Scientist: A tyrosine sits among the binder's helices at this site on an NAD(P)-binding domain-containing protein from Thermotogae.

The target is: MKIIIFGGTGRVGRVILDRALNDNHIVTIFVGNVSKLTVRKENLRIFQGDVFNSQSVRDAIRGQDAIVSALGPDNSGSVNDTLAVAMRNIVNAARDTEVSKLVTIANSGILQLSPRELRLDSPNYPQYLKKSSREFMDAFEILKTSELDWVVVCPPFMSFSEGNQSYRVSADFLPENGEKISIQDVAEFAYKQLFTSEYTQKRVGIAY

The starting minibinder, our first baseline, is: MDLEAALENFEDLDEEEVEEMKAKVEELMEEQKRSPEPNPEAMRHLEHVLEAIEEKLEEFRRERRQ

Structure prediction before any mutation:
């Protein structure tokens, strides 16, 4: 399988990258700066580009079988370099190049608290998470109107412990009393979504 | 300090940066304890962040003892 990963140097993305390489997929990692990348494998390809440039993203996605986005909100201060812009470019490129599978990582803020209310809009949602959660939600609004085979993995606090593969998942909602999950288990679940349609066009809450 | 950005780069933070992060988390926790309208979800999230910070600081202490 030919897989392209955006955000492959981040905490979740690097675990997905390792899983895909170890399974002998042909993996392309999209990076802005190649000088920080030290991994070398015969099945690893490096595409240097700008995720905020639509042509760059289209060129990178063309010919791929599936897309993973582990991008998070950009803290560079540029008003034009938002997660929503990156998602728009990815969605448009996927459509234009006929690549339909897209697995992405957000956070639990974009899950439902009830049928009519998002967690990020609740007075009980941590204030210091609202800005990043709003950025994830803006990107999701773009994604949900697409016809792609997308899945959005939505963890709460992600710990640095080893995974135990004993987690709960829930479509559109956070599992009851879910507070945390390891980065390893988030990445495992996200990686598995590349090979299944069970959660197509769902936000998926994941937690212990 | 943006806690989520700090968590994204957590593995690469040096000890001084982790101590600064700890101070910010403790400040937010004290604000919750003094609030007339405390937020239990925020407090639980901060407790998880503090646990990760404490583990990282203990790693730095172990490295110095070697």
């Amino acid at each position: 399988m030919k897989i392209i990963i955006f955000g492959g140097t981040g905490r979740v993305g690097r675990v997905i990258l390792d899983r895909a390489l170890n399974d002998n997929h042909i993996v392309t990692i999209f990076v802005g700066n190649v000088s920080k990348l030290t991994v070398r494998k015969e099945n690893l390809r490096i595409f240097q580009g700008d995720v905020f440039n639509s042509q760059s993203v289209r060129d990178a996605i063309r010919g791929q079988d599936a897309i993973v986005s582990a991008l998070g909100p950009d803290n560079s201060g540029s008003v034009n370099d938002t997660l929503a812009v990156a998602m728009r470019n990815i969605v448009n490129a996927a459509r234009d190049t006929e690549v339909s599978k897209l697995v992405t990582i957000a956070n639990s803020g974009i899950l439902q608290l009830s049928p009519r209310e998002l967690r990020l809009d609740s007075p009980n949602y941590p204030q210091y998470l609202k800005k990043s959660s709003r950025e994830f939600m803006d990107a999701f609004e773009i994604l949900k109107t697409s016809e792609l085979d997308w899945v959005v993995v939505c963890p709460p606090f992600m710990s640095f412990s080893e995974g135990n593969q004993s987690y709960r998942v829930s479509a559109d909602f956070l599992p009851e009393n879910g507070e945390k999950i390891s980065i390893q288990d988030v990445a495992e679940f996200a990686y598995k979504q590349l090979f299944t349609s069970e959660y197509t066009q769902k936000r998926v809450g994941i937690a212990y | 300090m943006d806690l989520e950005a700090a968590l994204e780069n957590f593995e690469d933070l040096d000890e001084e940066e982790v101590e600064e992060m700890k101070a910010k988390v403790e400040e937010l926790m004290e604000e919750q304890k003094r609030s007339p309208e405390p937020n239990p979800e925020a407090m639980r999230h901060l407790e998880h962040v503090l646990e990760a910070i404490e583990e990282k600081l203990e790693e730095f202490r172990r490295e110095r003892r070697q």

Colleague: That is the target's Tyr128, met by binder Leu3, Ala42, His45 and Leu46. The target also offers Phe157, Phe160 and several charged side chains. All structures here are computed, and every binding effect is a prediction rather than a measurement.

Scientist: Tell me what the binder mutations E4G/F10W/H45V do to affinity.

Colleague: They leave predicted affinity about unchanged, so the baseline stays. Gly4 and Val45 lose hydrogen bonds to target Ser132 and Tyr128, while Trp10 still rests against target Phe160. New contacts elsewhere may compensate.

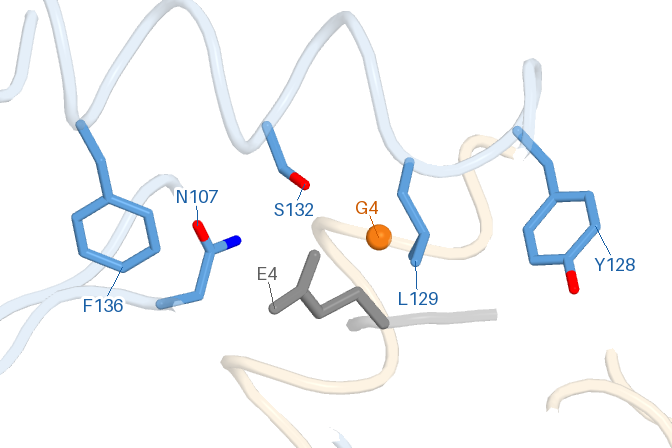
E4G is shown with the old side chain gray, the new residue orange, and target residues including Leu129 and Ser132 blue. In every panel, a dashed line is a polar contact in that particular model; the text goes by what most predictions agree on, which may be fewer bonds.

Scientist: Does F10Y/E41D make this a weaker binder?

Colleague: Yes, it is predicted to be weaker. Tyr10 keeps its contact with target Phe160, but Asp41 loses the salt bridge to target Arg119, probably because aspartate has less reach.

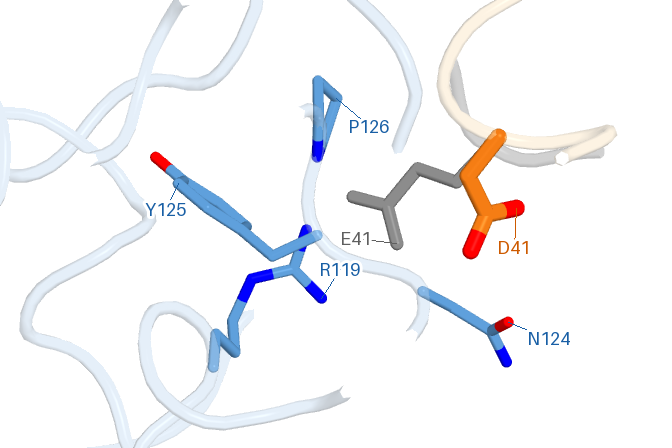
E41D is shown near target Arg119, Asn124 and Pro126.

Scientist: Does E8D/L46N/V49A weaken or strengthen binding?

Colleague: It weakens modelled binding. Asp8 keeps the salt bridge to target Arg11 but no longer lies against it. Asn46 trades hydrophobic contact with target Tyr128 for a hydrogen bond, and binder Ala42 loses its backbone bond to that tyrosine. Ala49 still touches target Phe157.

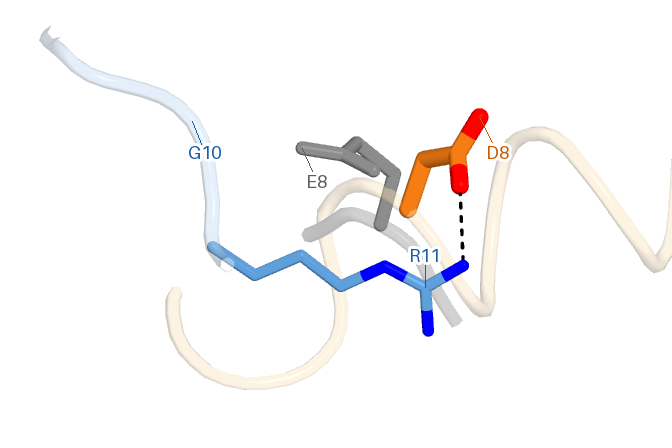
E8D is shown beside target Gly10 and Arg11.

Scientist: Choose one label for F10E/A42G: beneficial, detrimental or neutral.

Colleague: Strongly detrimental, by prediction. Glu10 puts a charge against target Phe160, where a ring had been. Gly42 gives up the packing against target Pro126 and the backbone bond to Tyr128. Either mutation could be responsible.

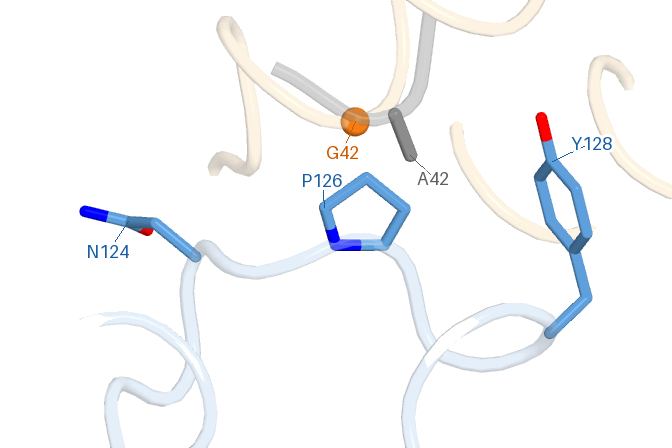
A42G is shown with target Asn124, Pro126 and Tyr128.

Scientist: What does E11V/E41Q/A42M do to affinity?

Colleague: Computed affinity barely moves, so we keep the starting design. Val11 largely leaves target Phe160, and Gln41 loses the bridge to target Arg119. Those losses may be offset by Met42 covering target Pro126 and Tyr128, and by binder Glu51 pairing with target Lys180.

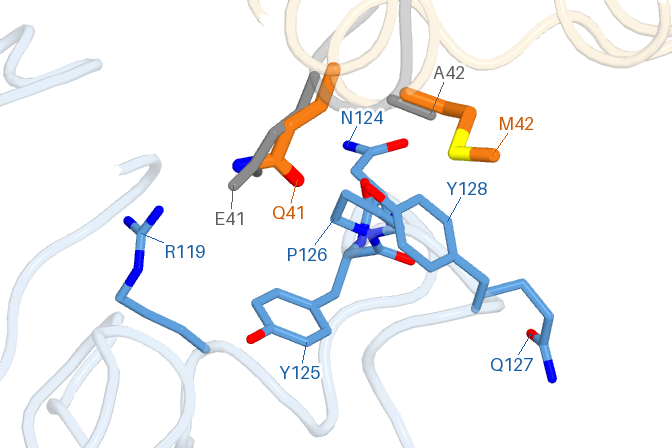
E41Q/A42M is shown near target Arg119, Pro126 and Tyr128.

Scientist: Is the binder weaker with H48F/A52E?

Colleague: No, it is predicted to be stronger, and this design becomes the baseline. Phe48 gives up histidine's hydrogen bond to target Glu179 but nestles against Phe157, Glu179 and Lys180. Glu52 spans target Phe157, Ser159 and Phe160, where alanine reached only Phe160. Fuller coverage of this aromatic patch may explain the gain, though neither mutation is tested alone.

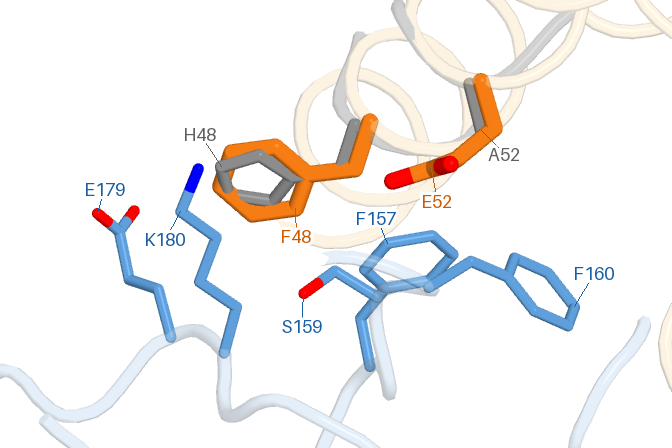
H48F/A52E is shown with target Phe157, Ser159, Phe160, Glu179 and Lys180.

Scientist: Does E11Y/E41M strengthen binding or weaken it?

Colleague: It weakens predicted binding. Tyr11 extends its contact from target Phe160 to target Arg11 and Arg14, while binder Glu8 stops packing against that Arg11. Met41 lies along target Tyr125 and Pro126 but cannot form the salt bridge to Arg119. The added contact apparently falls short of compensating.

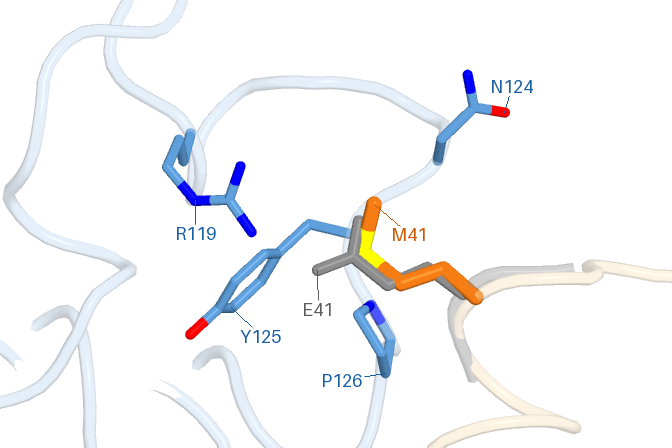
E41M is shown near target Arg119, Tyr125 and Pro126.

Scientist: Is L7F/L28S beneficial, detrimental or neutral?

Colleague: Detrimental, in the model. Phe7 presses on target Phe157 and Phe160, which leucine only grazed, yet binder Ala42 loses its bond to target Tyr128. Position 28 has no lasting target contact before or after, so serine might instead disturb the binder's own packing.

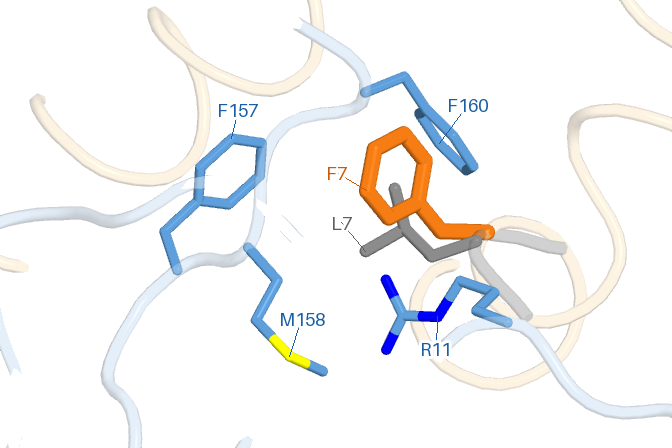
L7F is shown with target Arg11, Phe157 and Phe160.

Scientist: Tell me what L28M/V49S does to affinity.

Colleague: It raises predicted affinity, and both mutations join the baseline. Met28 reaches from the second helix to target Tyr128, which leucine did not steadily touch, while Ser49 largely withdraws from target Phe157. Flexible methionine suits an aromatic ring, but its contribution is not isolated.

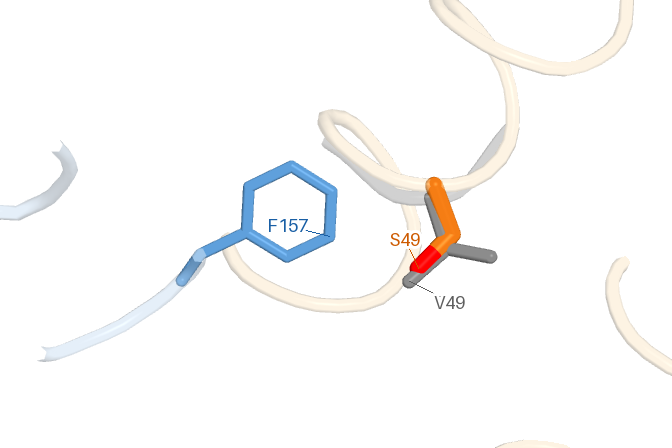
V49S is shown beside target Phe157.

Scientist: Does A5E/E11M/M21F make the binder weaker?

Colleague: No, expected binding is about unchanged, and the baseline stands. Met11 stays against target Phe160 but loses the salt bridge that glutamate now makes with target Arg14. Neither Glu5 nor Phe21 settles on the target.

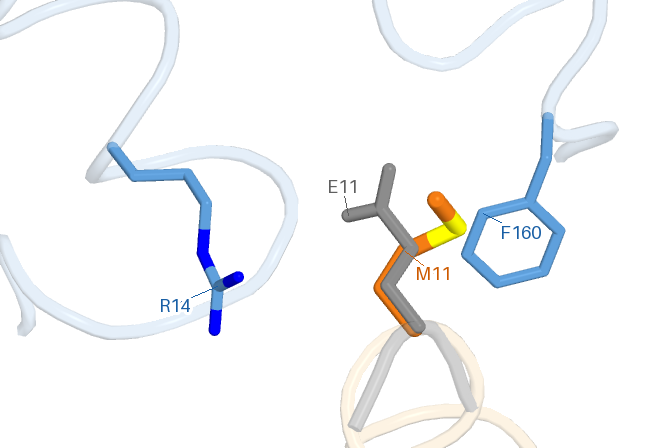
E11M is shown with target Arg14 and Phe160.

Scientist: Does R44K/L46Y weaken or strengthen binding?

Colleague: Neither; the prediction is about steady, so we keep the baseline. Lys44 preserves the positive charge paired with target Glu179, and Tyr46 leans on target Tyr128 as leucine did.

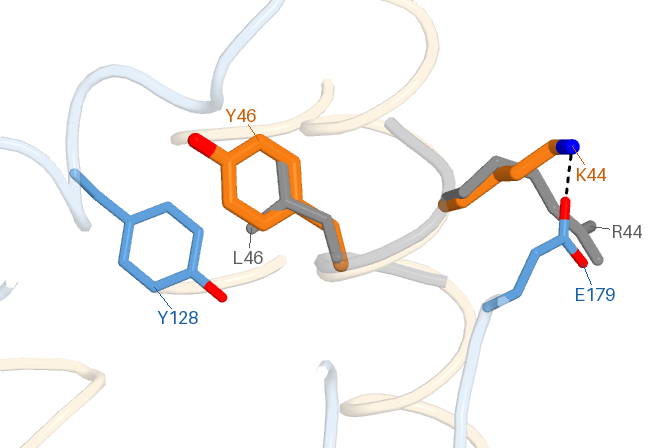
R44K/L46Y is shown near target Tyr128 and Glu179.

Scientist: Choose a label for E4N/E8H/E52F.

Colleague: Detrimental, with a large predicted loss. Asn4 keeps the hydrogen bond to target Ser132. His8 abandons target Arg11 for Leu71 and Gly72, and Phe52 gains target Ile183 but loses a hydrogen bond to the Phe160 backbone. Binder Glu11 and Asp12 also lose their bridges to target Arg14. Releasing both arginines may outweigh the extra hydrophobic contact.

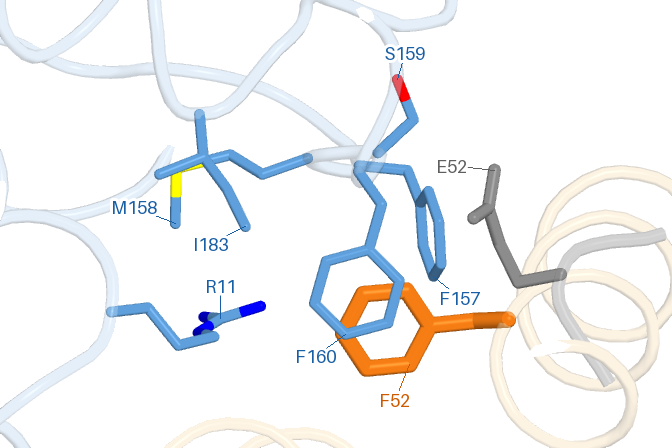
E52F is shown with target Phe157, Phe160 and Ile183.

Scientist: What does L3V/A5E do to affinity?

Colleague: It leaves computed affinity much the same and is not carried forward. The shorter Val3 no longer reaches target Tyr128, and Glu5 only brushes target Asn75, as alanine did.

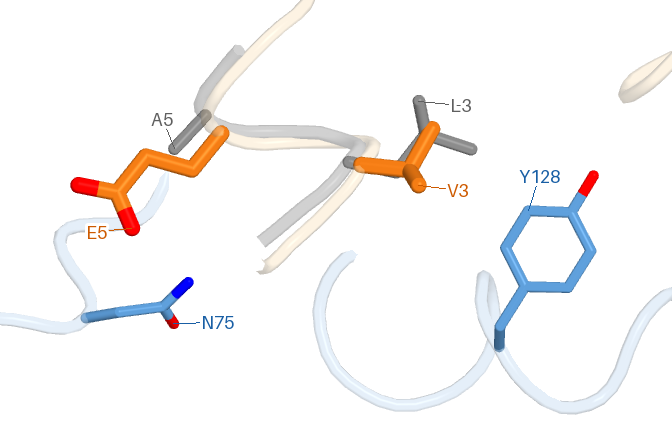
L3V/A5E is shown near target Asn75 and Tyr128.

Scientist: Is the binder weaker with L3V/P40R?

Colleague: No, modelled binding is about level, and the baseline stays. Val3 again lets go of target Tyr128, and Arg40, like proline, finds no stable partner on the target. Both Val3 designs suggest that the leucine's contact is dispensable.

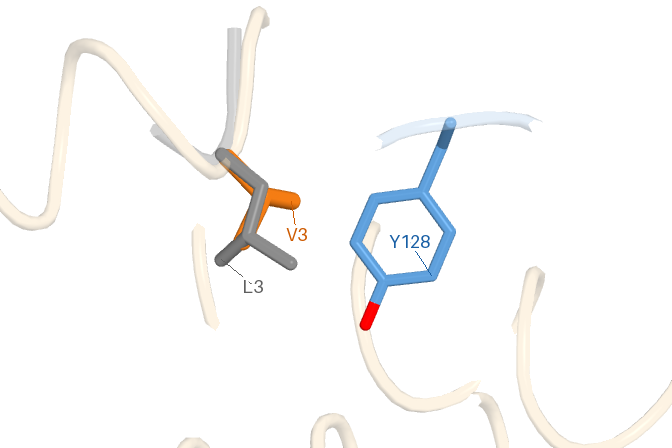
L3V is shown with target Tyr128.

Scientist: Does A5E/N39S/P40H weaken or strengthen binding?

Colleague: It strengthens predicted binding, giving a new baseline. Ser39 keeps a hydrogen bond to the target backbone at Asn124 but loses the one at Tyr125. His40 adds a backbone hydrogen bond to target Asn124, which binder Glu41 now touches too. Replacing proline frees a backbone NH, which may help. Glu5 makes no steady contact and has appeared in neutral designs, so the mutations at 39 and 40 are the likelier cause.

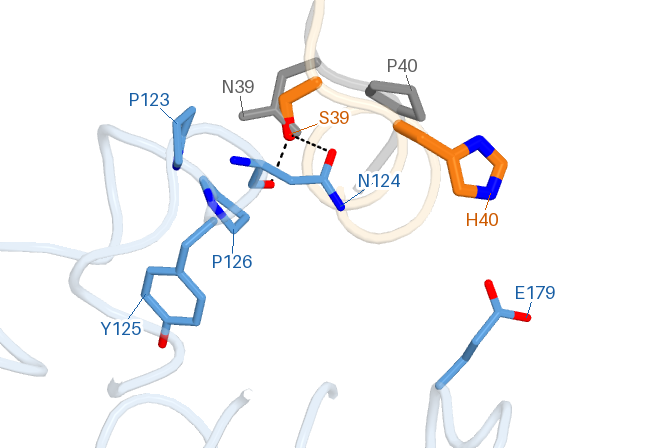
N39S/P40H is shown beside target Pro123, Asn124, Tyr125 and Pro126.

Scientist: Which label fits A42M/F48Y?

Colleague: Neutral, by prediction, so it is not kept. Tyr48 adds a hydrogen bond to target Glu179. Met42 swaps a backbone bond to target Tyr128 for packing, while binder Met28 and Leu46 lose touch with that ring. Gains and losses may cancel.

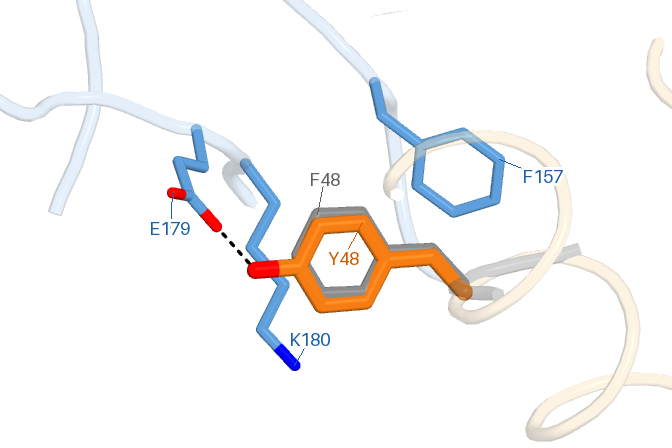
F48Y is shown with target Phe157, Glu179 and Lys180.

Scientist: Tell me what L7P/R44E does to affinity.

Colleague: It lowers predicted affinity sharply. Pro7 loses leucine's contact with target Phe157 and may distort the first helix. Glu44 faces target Glu179 with a like charge where there was a salt bridge. The binder shifts, and its Glu8 detaches from target Arg11.

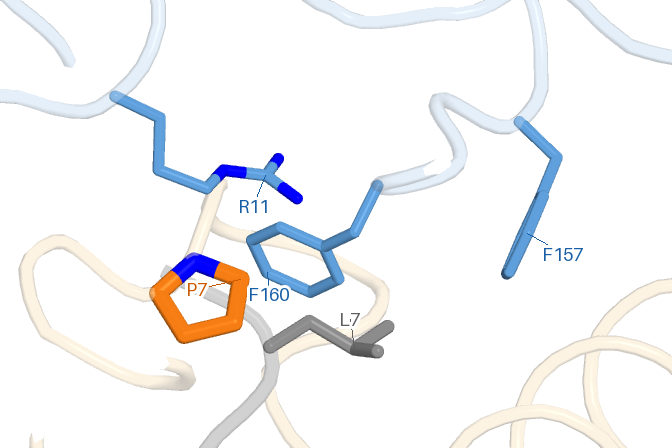
L7P is shown near target Arg11, Phe157 and Phe160.

Scientist: Which design comes out best overall?

Colleague: The one combining H48F/A52E, L28M/V49S and A5E/N39S/P40H. It is predicted to bind far better than the start, with a confidently modelled interface.

Its sequence is: MDLEEALENFEDLDEEEVEEMKAKVEEMMEEQKRSPEPSHEAMRHLEFSLEEIEEKLEEFRRERRQ

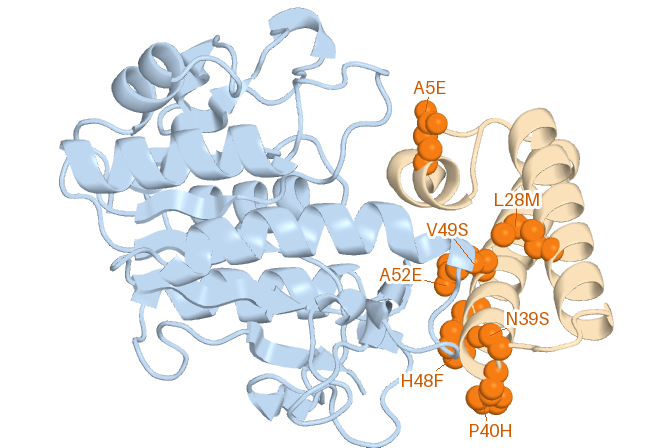
The final complex is shown with the target pale blue, the binder pale orange, and side chains that differ from the start as orange spheres.

Scientist: So what does this target want from a binder?

Colleague: The mutations come in groups, so individual preferences are inferences. The predictions favor covering the target's aromatic rings. Binder Met28, Ala42, His45 and Leu46 surround target Tyr128, with some room for substitution. Target Phe157 and Phe160 suit leucine at binder position 7, aromatics at 10 and 48, and a long glutamate at 52. Serine at 39 and histidine at 40 supply hydrogen bonds to the target loop at Asn124.

They also favor matched charges: binder Glu8 for target Arg11, arginine or lysine at 44 for target Glu179, and Glu41 for target Arg119, although one design loses that last bridge without penalty. They argue against proline at 7, an acid at 10 or 44, glycine at 42, and trading the salt bridges to the target's arginines for extra bulk.